The target was an HPt (histidine phosphotransfer) domain-containing protein from Planctomycetota, possibly one domain of a longer chain. Its site was a mostly helical surface, approached by a nanobody. Every structure and binding outcome here was computed, not measured.

Target sequence: MNAKSDMSKLSSEQRQRFASAIERVGDDEDILIVLAEMASEDAPVLMKKLEGEISNGFFDAAAQTAHALKGLLSTFETGEPVEGLQSLIDSARQGDEKETTQLFNSLKPELLNLVDLVSQLP

Starting nanobody: DVQLVESGGGLVQAGGSLRLSCAASGFTFFTLQEYWGRQAPGKGREWVSDIEWLTGRTYYASSVKGRFTISRDNAKNTLYLQMNNLKPEDTALYYCVKQVLTRGRGLFDVWGQGTQVTVSS

At the start, the binder's Phe30, Leu32 and Leu101 covered a hydrophobic stretch of the target that included Leu35, Met38 and Leu72. Binder Gln33, Tyr35 and Asp50 surrounded target His67, and binder Glu52 formed a salt bridge with target Lys70.

The first design changed binder Leu54 to Asp in CDR2 and Leu107 to Ile in CDR3. Leu54 had rested on target Thr75, while Leu107 had met target Ala68 and made a backbone hydrogen bond to Asp42. Predicted effect: unfavorable for binding. Asp54 only grazed the target, and Ile107 reached target Leu72 but lacked the hydrogen bond. Either loss could have been responsible.

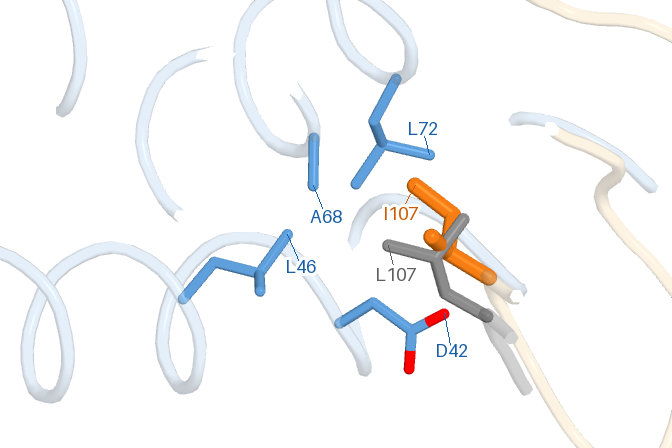
Leu107 to Ile, with the old side chain gray, the new one orange, and target Asp42, Leu46, Ala68 and Leu72 blue. Each close-up shows one of several predicted models, with close polar atoms joined by dashes; the text goes by what most predictions agree on, which may be fewer bonds.

The starting binder was next altered by Arg57 to Ser in CDR2 and Gly106 to Lys in CDR3. Arg57 had lain against target Thr78 and hydrogen-bonded to its backbone; Gly106 had brushed target Asp42. The predicted grip was greatly loosened. The complex could not be modelled reliably, so no contacts were available to explain why.

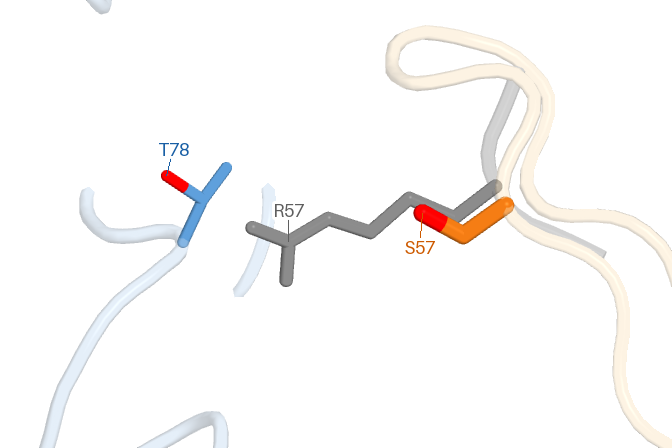
Arg57 to Ser, with target Thr78.

Another design changed Arg57 to His and, in CDR3, Gln99 to Thr. The arginine had held target Thr78, and the glutamine had skimmed target His67, Ala68 and Gly71. This binder ranked below the start in predicted binding. Neither new residue kept a stable contact, perhaps because both were too short.

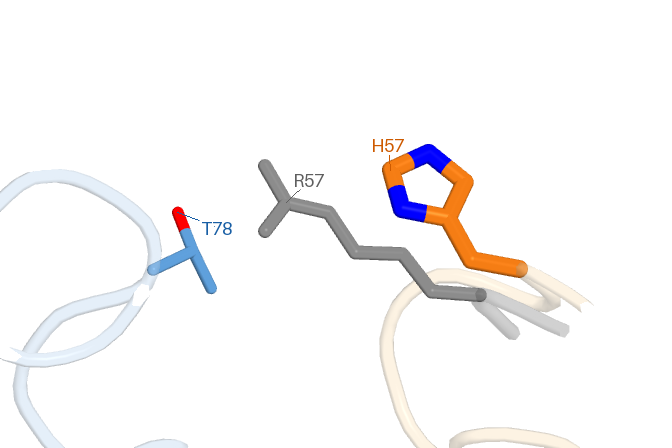
Arg57 to His, with target Thr78.

Leu107 to Val was tried alone, at the position contacting target Asp42 and Ala68. Predicted effect: favorable for binding. Val107 kept both contacts, including the backbone hydrogen bond, and added target Leu72, although binder Phe30 lost target Val34 and Met38. The smaller side chain probably fitted against Leu72 without displacing the backbone, a combination the isoleucine design had lacked. This became the best design so far.

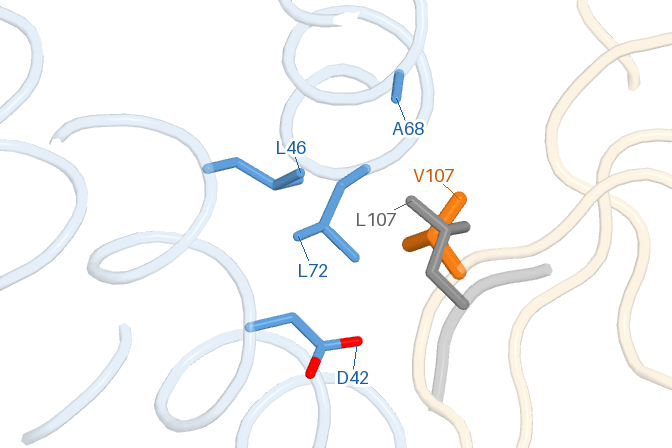
Leu107 to Val, with target Asp42, Leu46, Ala68 and Leu72.

The Val107 binder was altered by Thr55 to Val in CDR2 and Asp109 to Ala in CDR3. Thr55 had lightly touched target Arg24, Ser74 and Thr78; Asp109 had no lasting target contact. The modelled grip was loosened. Val55 settled against Arg24 and Thr78, but binder Gln33 lost target Gly71, and binder Arg57 sat near the like charge of target Lys70. These shifts, or an indirect effect of removing Asp109, may have outweighed the new packing.

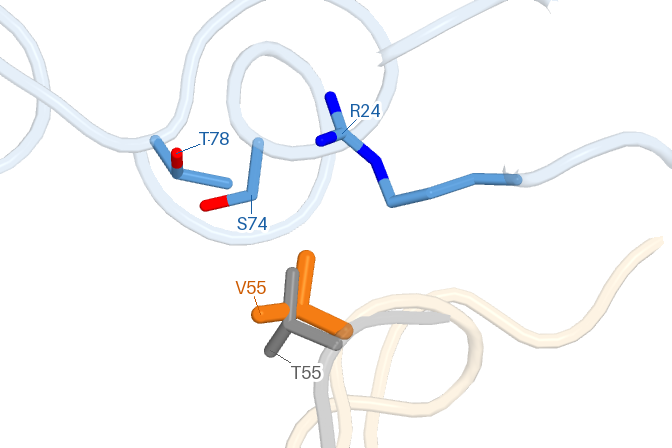
Thr55 to Val, with target Arg24, Ser74 and Thr78.

Thr55 to Ser, at that same lightly engaged position, was paired with Arg103 to Pro in CDR3. Arg103 had formed a salt bridge with target Glu37 and leaned on Met38. With these mutations, the binder was predicted to rank above the best design so far. Ser55 stayed peripheral, Pro103 kept the Met38 contact, and binder Phe29 joined it there. The salt bridge thus seemed dispensable, and proline may have stiffened the loop, though neither mutation was tested alone. Both were carried forward with Val107.

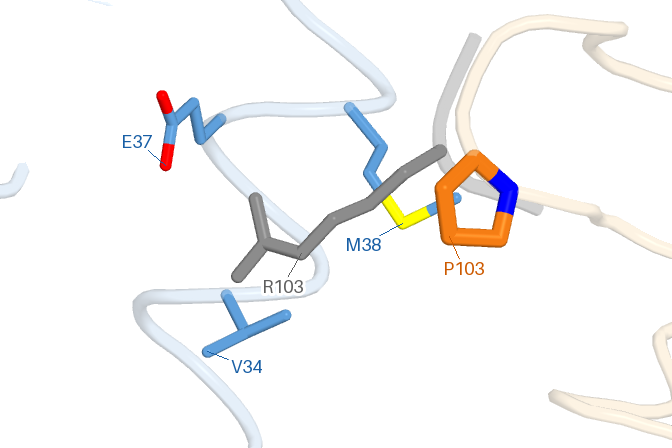
Arg103 to Pro, with target Val34, Glu37 and Met38.

Arg57 to Lys changed the residue holding target Thr78. Predicted effect: roughly neutral for binding. Lys57 kept the hydrogen bond to the Thr78 backbone and traded packing there for a salt bridge with target Glu83. A long, positively charged donor appeared to serve in either form. Arg57 was retained.

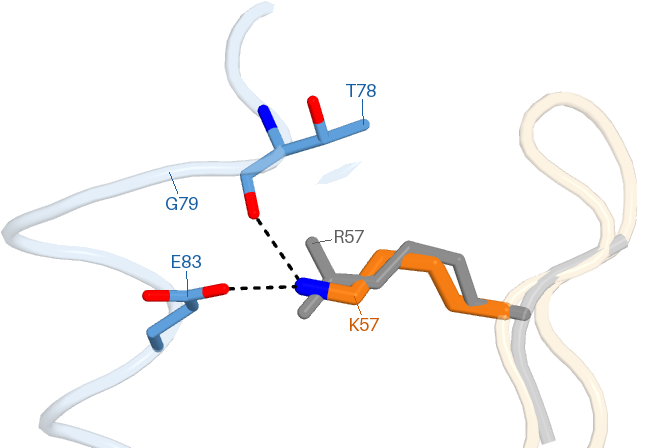
Arg57 to Lys, with target Thr78, Gly79 and Glu83.

The binder was then altered by Leu54 to Asn and, in CDR3, Leu101 to Val. Leu54 had lain against target Arg24 and Thr75, and Leu101 against target Met38 and Leu72. The computed grip became much looser. The binder shifted on the site: Asn54 kept Arg24 and bonded to the backbone of target Ser74, Val101 met target Leu35, and binder Arg57 let go of target Thr78. Losing both leucines probably removed packing that had held the orientation.

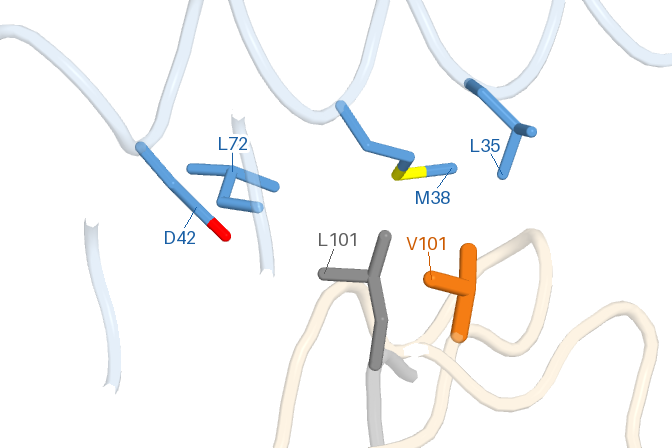
Leu101 to Val, with target Leu35, Met38, Asp42 and Leu72.

Leu101 to Ile came with Gly106 to Asn. The leucine had spanned target Met38 and Leu72, and the glycine had grazed target Asp42. The binder was expected to rank below the best design so far. Ile101 kept only Met38, Asn106 gained nothing, and binder Gln99 lost a hydrogen bond it had by then formed with target His67. Like valine, isoleucine branches near the backbone, a shape that may have put Leu72 out of reach.

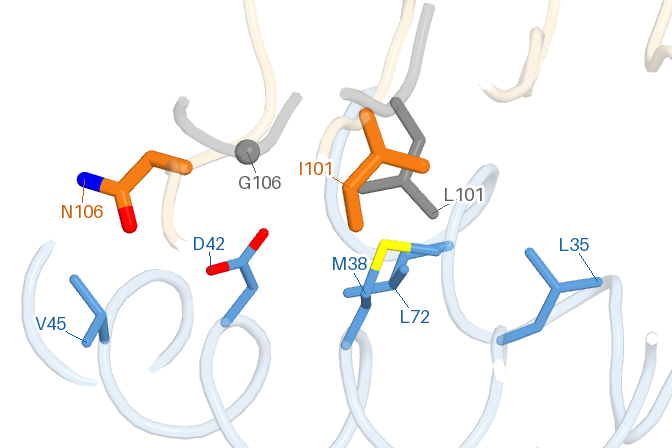
Leu101 to Ile and Gly106 to Asn, with target Leu35, Met38, Asp42, Val45 and Leu72.

Arg57 to Glu replaced the partner of target Thr78, while Val100 to Gln changed a CDR3 residue with no consistent target contact. Predicted effect: unfavorable for binding. Neither new side chain engaged the target. Glutamate cannot donate the hydrogen bond that arginine and lysine had supplied, which likely contributed.

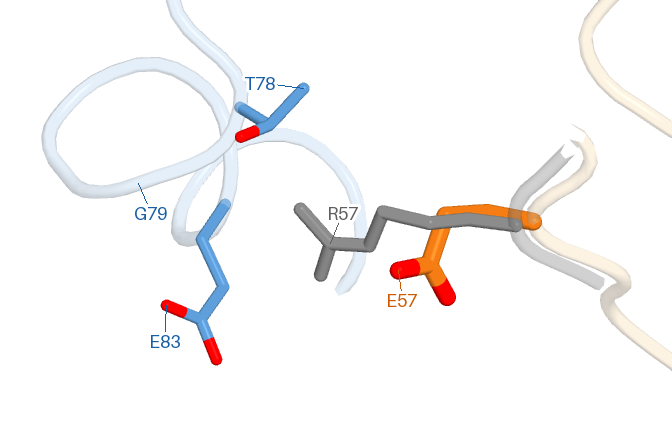
Arg57 to Glu, with target Thr78, Gly79 and Glu83.

The binder was altered by Leu54 to Gln alone, where leucine had contacted target Arg24 and Thr75. Its predicted hold weakened sharply. Gln54 kept only Arg24, and binder Gln33 lost a hydrogen bond to target His67. Consistent with the aspartate and asparagine designs, this suggested that position 54 needed a nonpolar side chain.

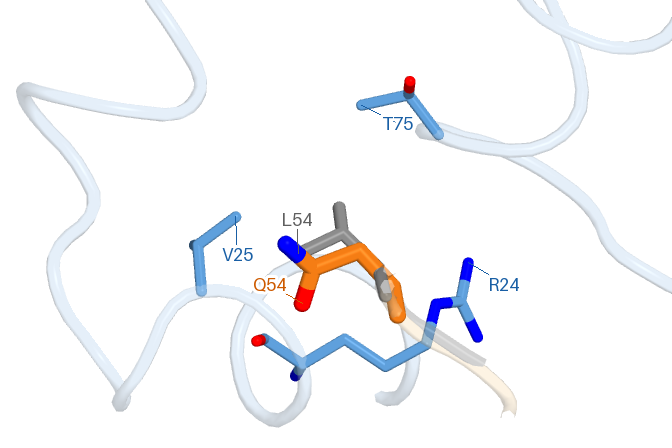
Leu54 to Gln, with target Arg24, Val25 and Thr75.

Tyr59 to Asn in CDR2 was combined with Gln99 to Tyr. Tyr59 had rested on target Gln86, and Gln99 had hydrogen-bonded to target His67. Predicted binding fell far below that of the best design so far. Asn59 made only glancing contact. Tyr99 bonded to target Gln64 and His67 and pressed on Ala68, while binder Gln33 lost its bond to the His67 backbone. The bulky ring may have fitted awkwardly despite its added contacts, or the lost Gln86 packing may have mattered more.

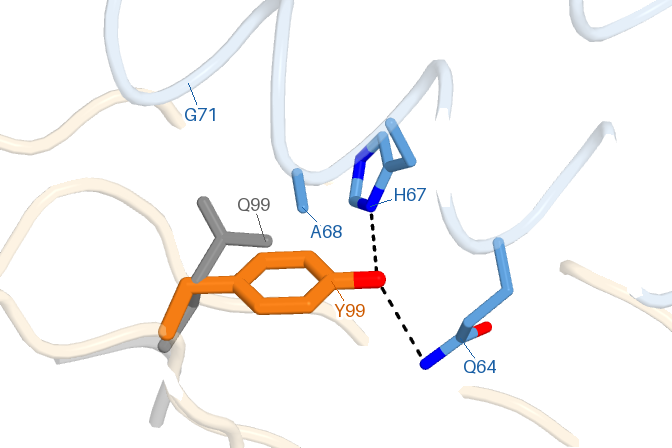
Gln99 to Tyr, with target Gln64, His67, Ala68 and Gly71.

Thr102 to Leu changed a CDR3 residue that had just brushed target Met38. Predicted effect: unfavorable for binding. Leu102 touched Met38 just as lightly, so the contacts did not explain the result.

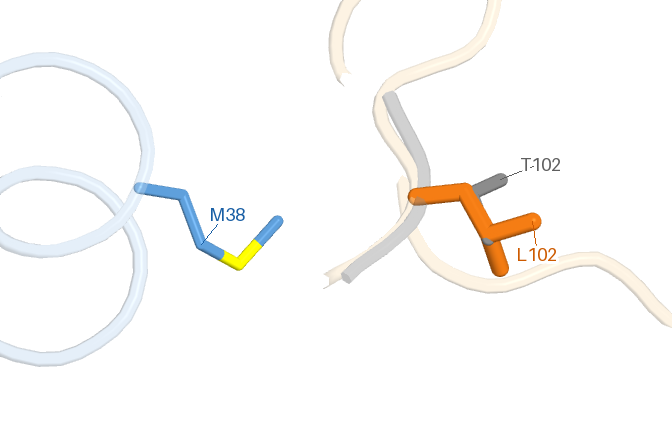
Thr102 to Leu, with target Met38.

The binder was altered by Tyr59 to Val and Gln99 to Met, again replacing the partners of target Gln86 and His67. Its modelled grip was tightened. Val59 stayed against Gln86, Met99 lay along target His67 and Ala68, and binder Glu52 gained a hydrogen bond to target Ser74. Binder Gln33 lost its bond to the His67 backbone here too, so that loss alone was unlikely to explain the Tyr99 design. Flexible methionine plausibly fitted the helix well, but the two mutations were not separated. Both were kept.

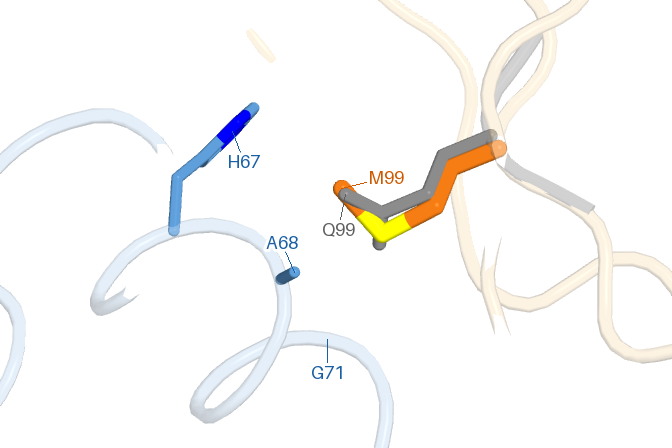
Gln99 to Met, with target His67, Ala68 and Gly71.

On this background, Thr102 to Ile revisited the residue at the edge of target Met38. The binder was predicted to rank far below the best design so far. Ile102 made no stable contact, and binder Phe29 lost target Val34 and Met38 as binder Phe30 took up Met38. Since leucine had also fared worse, threonine's small size or hydroxyl may have supported the loop's shape.

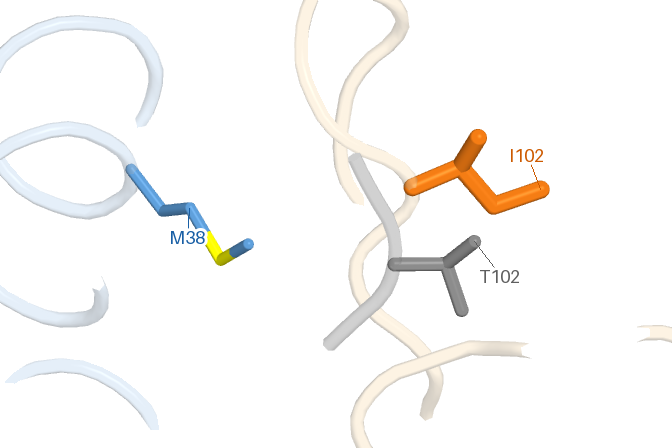
Thr102 to Ile, with target Met38.

The best design overall carried Thr55 to Ser, Tyr59 to Val, Gln99 to Met, Arg103 to Pro and Leu107 to Val. Its predicted binding was far better than that of the start, and its interface was modelled with confidence.

Final nanobody: DVQLVESGGGLVQAGGSLRLSCAASGFTFFTLQEYWGRQAPGKGREWVSDIEWLSGRTVYASSVKGRFTISRDNAKNTLYLQMNNLKPEDTALYYCVKMVLTPGRGVFDVWGQGTQVTVSS

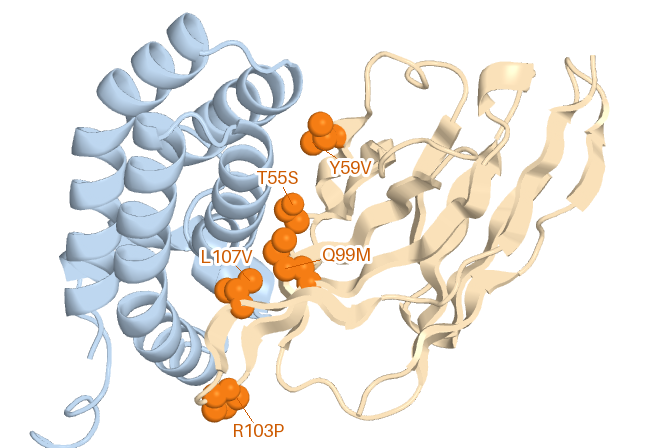
The whole final complex, with the target pale blue, the binder pale orange, and side chains that differ from the start as orange spheres.

For this target, the predictions favored nonpolar cover over target Val34, Leu35, Met38 and Leu72, supplied by binder Phe29, Phe30, Leu32, Leu101, Pro103 and a compact Val107 that kept its backbone bond to target Asp42. Around target His67, they favored binder Gln33 and Asp50 as hydrogen-bond partners, with Tyr35 and Met99 alongside. In CDR2, the preferred arrangement had acidic Glu52 facing target Lys70, leucine at 54, arginine or lysine at 57 to reach the target Thr78 backbone, and a residue at 59 able to rest on target Gln86.

The predictions argued most directly against polar replacements at binder position 54 and larger hydrophobic ones at 102. Less certainly, because the mutations came in pairs, they disfavored short or acidic residues at 57, valine or isoleucine at 101, and asparagine at 59 combined with tyrosine at 99.